Nanobody substitutions against SixA

The target is the phosphohistidine phosphatase SixA from Gammaproteobacteria.

Target sequence: MLKTLWIMRHGLAESEFDTDFNRALSAVGKSQAADVAEQLIKTEVELPDNMLVSPFRRTQETAQIVHQSLAIDKPFETEDLLVHFADPHLLGDFLLAAKFEKLIVVSHMPIVARLCQYLSPDCEIYGFQTAQVVKIEFDKNGVGKVNHSYLPRV

Starting nanobody, numbered sequentially rather than by an antibody scheme: QVQLQESGGGLVQAGGSLRLSCAVSGSIFYVINMGWYRQAPGKQREFVASILRRGIAEYRDSVKGRFTISRDNAKNTVYLQMNSLKPEDTAVYYCNAQVQLPGSTEPYTDYWGQGTQVTVSS

All structures and changes in binding described here are computed predictions, and none is a laboratory measurement.

What does Y108E, in the binder's CDR3, do to the starting design? Predicted affinity decreases sharply, and the starting design remains the baseline, the best design so far. The tyrosine lies against target F21, R57 and Q60, whereas the glutamate variant cannot be placed reliably on SixA. A negative charge may be unwelcome beside the target's F21 ring, although there are no dependable new contacts to confirm this.

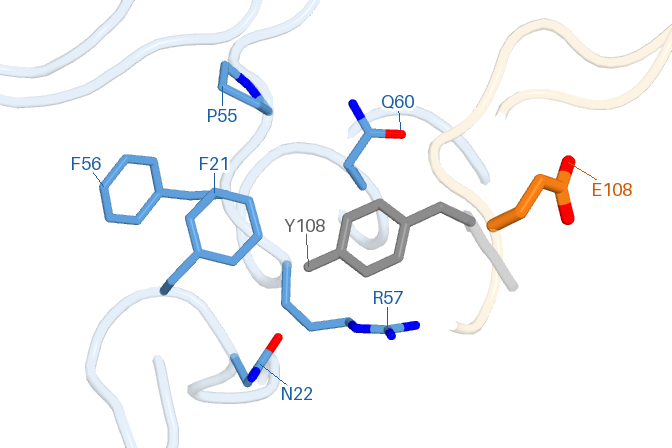
Y108E, laid onto the earlier design's pose near target F21, R57 and Q60, with the old side chain gray, the new one orange and target residues blue. Each close-up shows one of several predicted models, with close polar atoms joined by dashes; the text counts only contacts that most of the models share.

How does the binder respond to R54N in CDR2? Predicted affinity is about the same, so the baseline stays. Arginine forms a salt bridge with target E79, makes a backbone hydrogen bond to D80 and rests against D80 and L81. Asparagine only grazes target D80 and V83, and binder R53 also loses its backbone bond to D80. New contacts may compensate: binder L52 meets target F56, and binder E58 lies against target D20 and hydrogen bonds to its backbone.

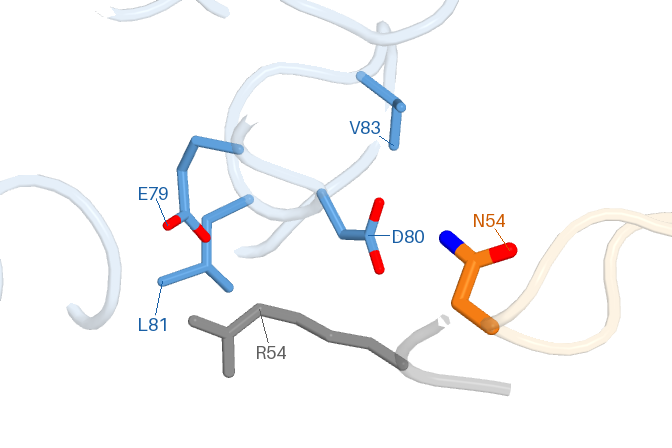
R54N beside target E79, D80, L81 and V83.

What follows from P107D in the binder's CDR3? The result is a large predicted loss, and the substitution is dropped. Proline sits against Q64 in a target helix, but with aspartate no trustworthy arrangement of the complex emerges. The substitution both frees the loop's backbone and adds a negative charge near target E61, and either could contribute.

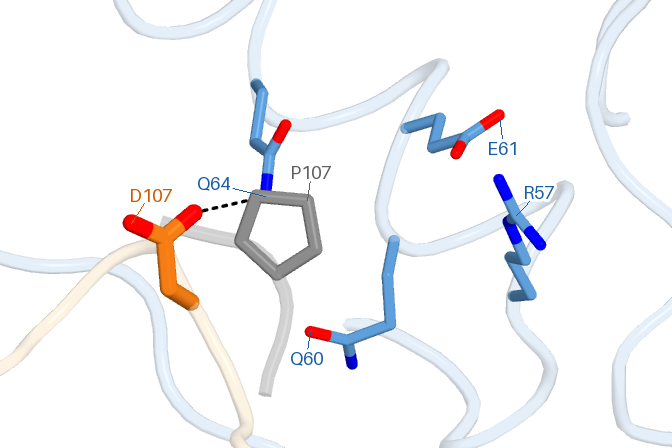
P107D with target R57, Q60, E61 and Q64.

What happens when Q98N shortens a CDR3 side chain by one carbon? The variant is a far better predicted binder and becomes the baseline. Glutamine contacts target F21 and hydrogen bonds to N22, while asparagine keeps only the F21 contact. The whole binder shifts, however. Its framework R45 gains a salt bridge with target D18, its Y37 replaces its F47 against target T19, and its L52 leaves target F21 and meets V83. The shorter amide probably helps by permitting this new seating.

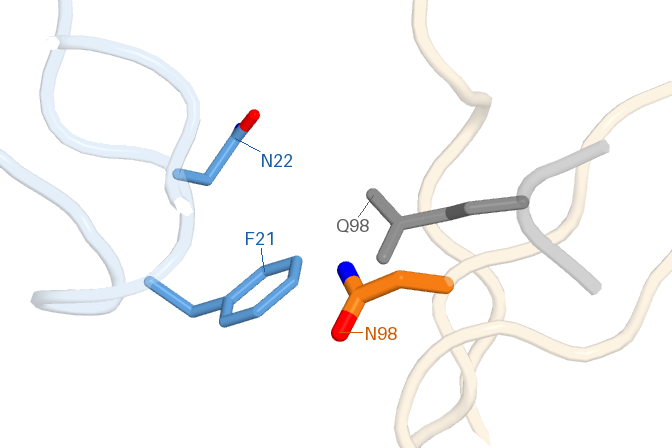
Q98N next to target F21 and N22.

With N98 in place, how does A57T in the binder's CDR2 fare? Predicted affinity decreases, so alanine stays. The alanine just brushes target F85, and threonine finds no lasting partner. The flanking binder residues I56 and E58 both lose their contact with F85 as well, suggesting that the larger, branched side chain disturbs how this stretch lies against the ring.

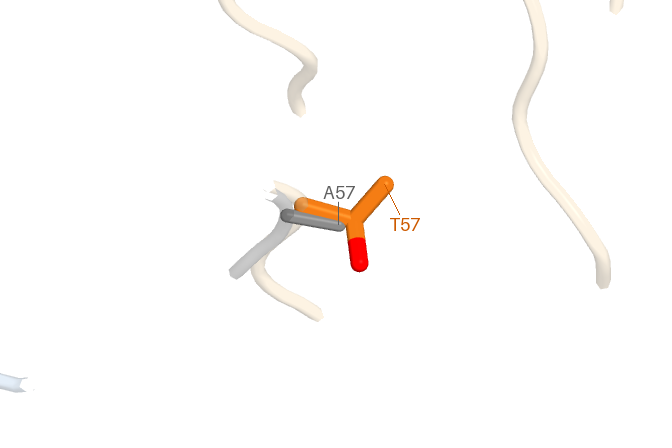
A57T in the binder, with no target residue close enough to be drawn.

What is the effect of L52A, also in CDR2? It makes a much poorer predicted binder and is not kept. In the baseline, leucine fits against target P55, D80 and V83, while the alanine variant has no reliable docking position. Proline and valine offer a nonpolar surface that leucine can cover and that a lone methyl group probably cannot reach.

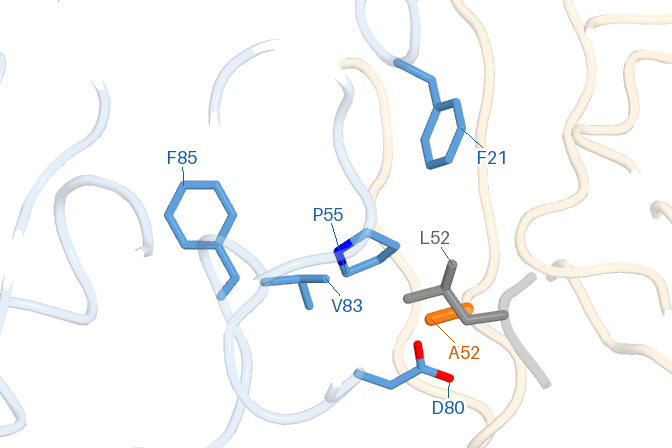
L52A among target F21, P55, D80, V83 and F85.

What does R54N do now that the binder carries N98? This round brings a large predicted loss, and arginine is retained. It makes the salt bridge to target E79, along with a backbone hydrogen bond and packing at D80. Without it, the binder's placement becomes uncertain. The same substitution is neutral in the starting design, so the shifted binder seems to depend more on this arginine. A result from one background need not transfer to another.

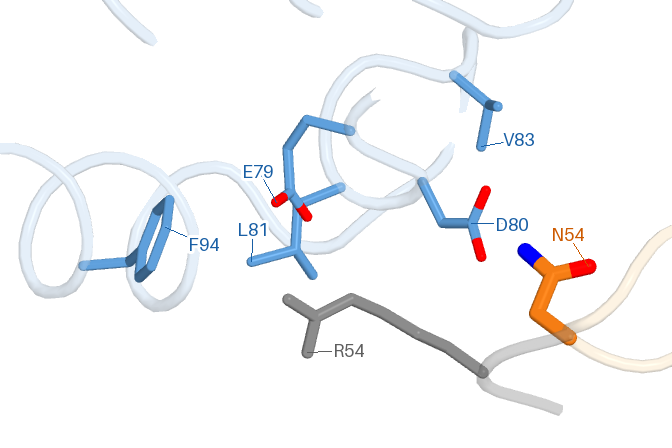
R54N in the N98 binder, near target E79, D80, L81 and V83.

How do N33P in CDR1 and E58K in CDR2 perform together? The pair gives a poorer predicted binder, and neither is carried forward. Proline touches target F21 as asparagine does, and lysine keeps the glutamate's contact with target F85 while adding a hydrogen bond to H84. Binder D110 also gains a bond to target T19. Against this, binder L52 leaves target P55, and binder Y108 loses hydrogen bonds to target N22 and the F21 backbone. These losses may outweigh the gains, but neither substitution can be blamed separately.

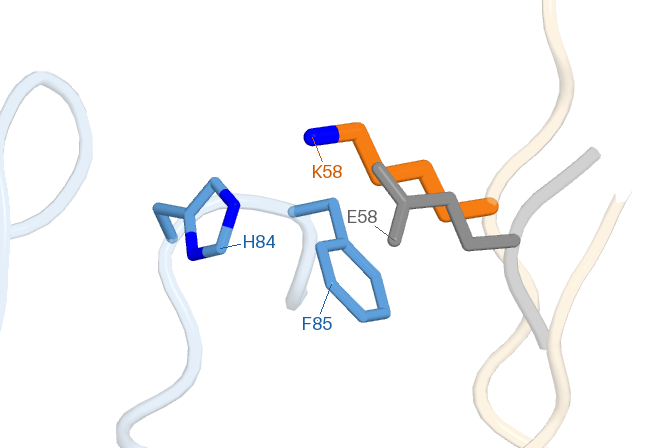
E58K beside target H84 and F85.

What comes of placing an aromatic ring in CDR1 with N33Y? There is no clear predicted gain or loss, and the baseline holds. Either side chain rests on target F21. Binder D110 gains contact with target T19, while binder Y108 trades its hydrogen bonds to target F21, N22 and R57 for one from its backbone to N22. The position evidently has room for a ring, and the surrounding changes may cancel out.

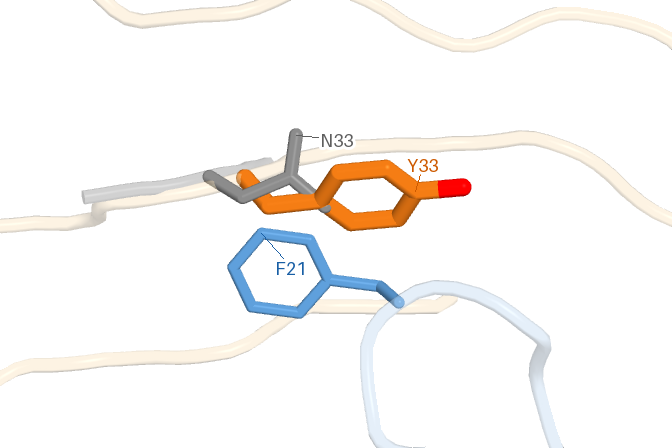
N33Y with target F21.

What results from combining Q100K and D110A in CDR3? Predicted affinity increases, and both enter the baseline. Position 100 has no persistent target contact as either glutamine or lysine. Binder D110 sits close to the like charge of target D18, whereas alanine is uncharged and only skims target N22. Hydrogen bonds appear from binder N98 to target N22 and from binder W112 to target D18. Relief of charge repulsion is a plausible explanation, though neither substitution is tested alone.

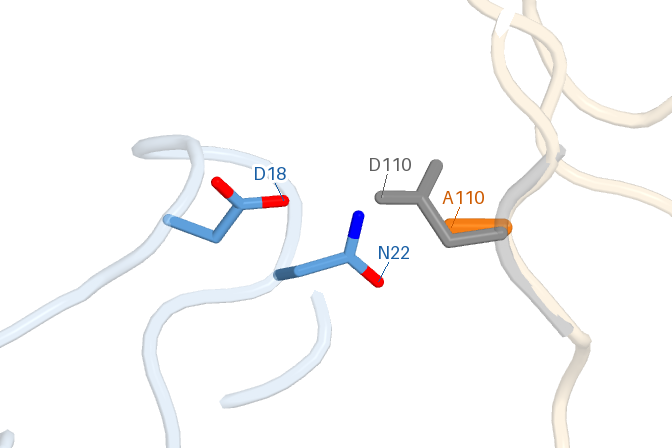
D110A near target D18 and N22.

How does I56N in CDR2 affect this baseline? Predicted affinity decreases steeply, so isoleucine remains. It nestles against target D80, L81 and F85, while asparagine makes only a glancing contact with V83. Binder E58 also comes away from target F85. The leucine and phenylalanine form a greasy patch that a small polar amide probably covers poorly.

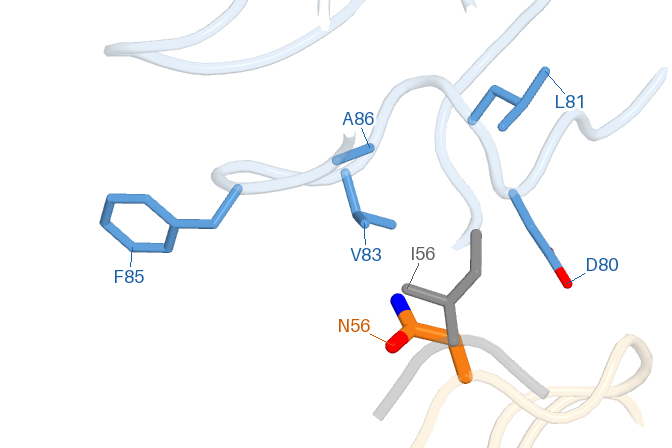
I56N among target D80, L81, V83 and F85.

Does P107H in CDR3 alter predicted binding? Predicted affinity is essentially unchanged, and proline is kept. In this baseline the proline only grazes target Q64, and histidine touches target R57 and Q60 just as lightly. Binder W112 loses its hydrogen bond to target D18 with little apparent cost. Since proline is replaceable here, the earlier loss with aspartate may reflect charge more than loop rigidity, although the two rounds use different baselines.

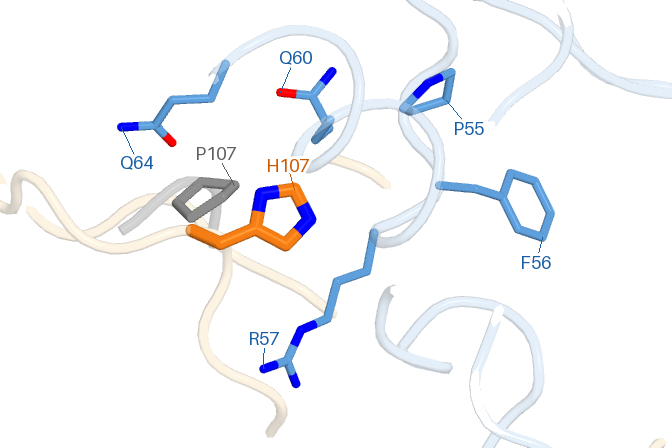
P107H near target R57, Q60 and Q64.

What happens when L52H and R54Y put two rings into CDR2? A large predicted loss follows, and both are discarded. The baseline has leucine against target P55, D80 and V83, and arginine engaging target E79 and D80. The variant cannot be positioned with any certainty. Histidine is more polar than leucine, and tyrosine cannot form a salt bridge, so either substitution or both could be responsible.

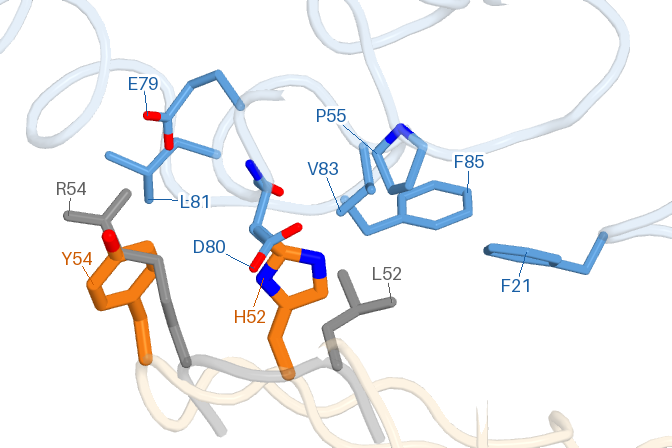
L52H and R54Y with target P55, E79, D80 and V83.

How does the binder fare with E58H in CDR2? It is a far poorer predicted binder, and the baseline is unchanged. Glutamate lies along target F85, but histidine holds no stable contact, and the binder moves to a different position. The flexible stem of glutamate may fit against the phenylalanine better than a compact ring does. That would agree with lysine also preserving this contact.

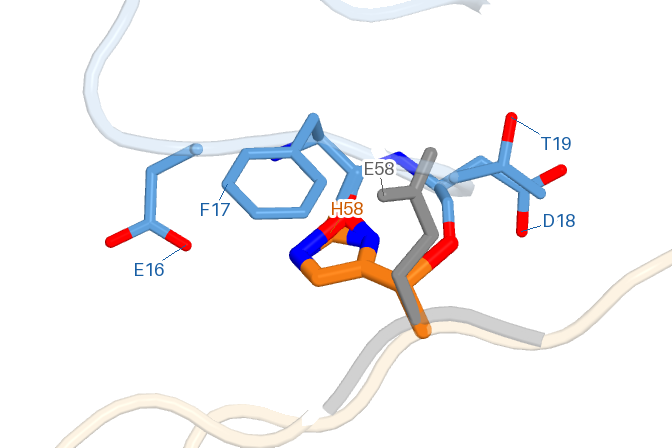
E58H, with the old binder laid onto the new pose, near target E16, F17, D18 and T19.

What do I56V in CDR2 and Y108R in CDR3 do as a pair? Predicted affinity decreases greatly, and neither is adopted. Valine loses the isoleucine's hold on target D80, L81 and F85. Arginine keeps the tyrosine's contact with target F21, reaches R57, and hydrogen bonds to N22 and the P55 backbone. The lost nonpolar packing may matter most, as I56N suggests, but placing a positive charge beside target R57 could also be costly. Added hydrogen bonds do not guarantee a predicted gain.

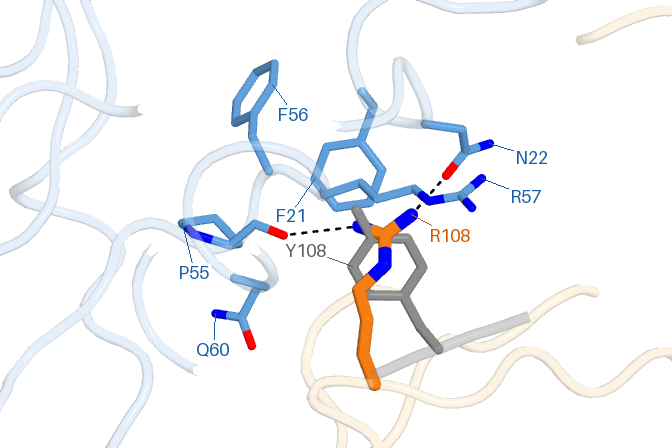
Y108R among target F21, N22, P55 and R57.

Where do R54V and E58Q, both in CDR2, leave the design? They produce a large predicted loss and are set aside. Valine preserves the backbone hydrogen bond and packing at target D80, and glutamine still lies on target F85. The contact that disappears is the salt bridge to target E79. This is the likeliest cause, given the result of R54N in the shifted binder, though a contribution from E58Q cannot be excluded.

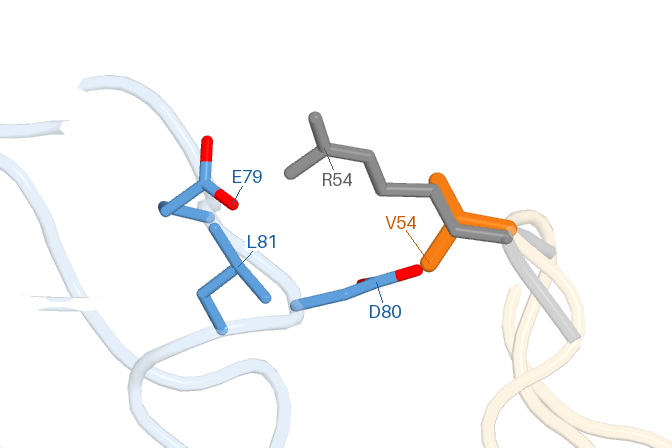
R54V beside target E79, D80 and L81.

What does lengthening a CDR1 amide with N33Q do? It brings a predicted gain and joins the baseline. Glutamine sits against target F21 just as asparagine does. Next door, binder I32 picks up target P55, while binder R54 stops packing against target D80. A closer fit of CDR1 is possible, but these small differences do not clearly explain the gain.

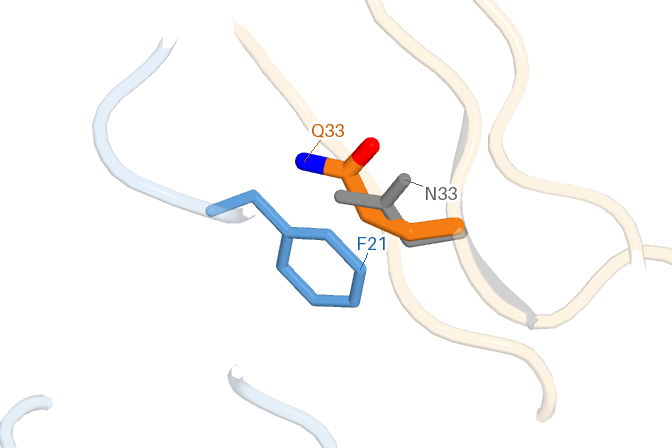
N33Q next to target F21.

What happens when Q33N reverses that step and Y108G removes a CDR3 side chain? Predicted affinity stays roughly level, so the baseline keeps Q33 and Y108. Position 33 still meets target F21, but glycine gives up the tyrosine's packing on target F21 and P55 and scarcely reaches R57. Binder L52 gains target F85, binder I32 loses target P55, and binder R45 loses its hydrogen bond to the target's D18 backbone. The ring seems dispensable in this background, so the loss with Y108E may owe more to the added charge or the earlier seating.

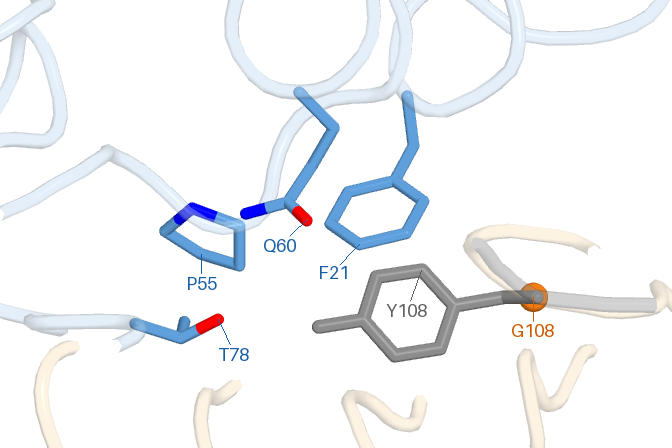
Y108G with target F21, P55, Q60 and T78.

The best design overall carries N33Q, Q98N, Q100K and D110A. It is a far better predicted binder than the starting nanobody, and its interface is modelled with confidence.

Final sequence: QVQLQESGGGLVQAGGSLRLSCAVSGSIFYVIQMGWYRQAPGKQREFVASILRRGIAEYRDSVKGRFTISRDNAKNTVYLQMNSLKPEDTAVYYCNANVKLPGSTEPYTAYWGQGTQVTVSS

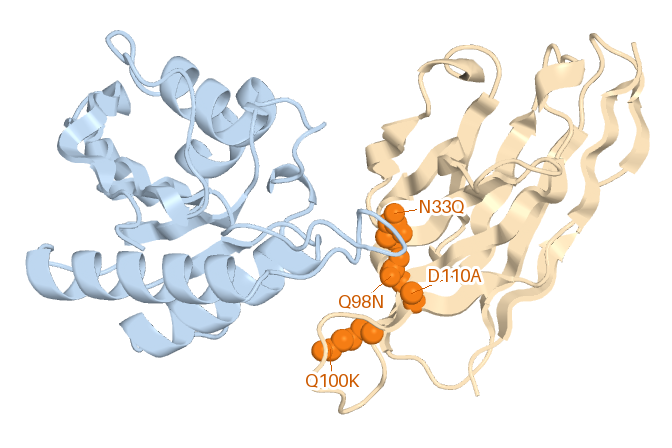
The final complex, with the target pale blue, the binder pale orange and the side chains that differ from the start as orange spheres.

Against SixA, the predictions favor a CDR2 that pairs nonpolar packing with a positive charge. Binder L52 covers target P55 and V83, binder I56 covers target L81 and F85, and binder R54 bridges to target E79 while its backbone bonds to D80. A small alanine at binder position 57 and a flexible glutamate at 58 appear to keep this segment against target F85. Around target F21, the favored binder residues are I32, Q33 and the short amide N98, which also bonds to target N22. Binder Y108 joins this cluster but seems less essential. At the edges, binder Y37, R45 and W112 engage target D18 and T19, and binder E106 pairs with target R57.

The predictions also favor A110 together with K100, probably because this takes an acid away from target D18. They argue against smaller or polar residues at binder positions 52 and 56, losing R54 once N98 is present, threonine at 57, histidine at 58 and, at least in the starting design, acidic residues at 107 or 108.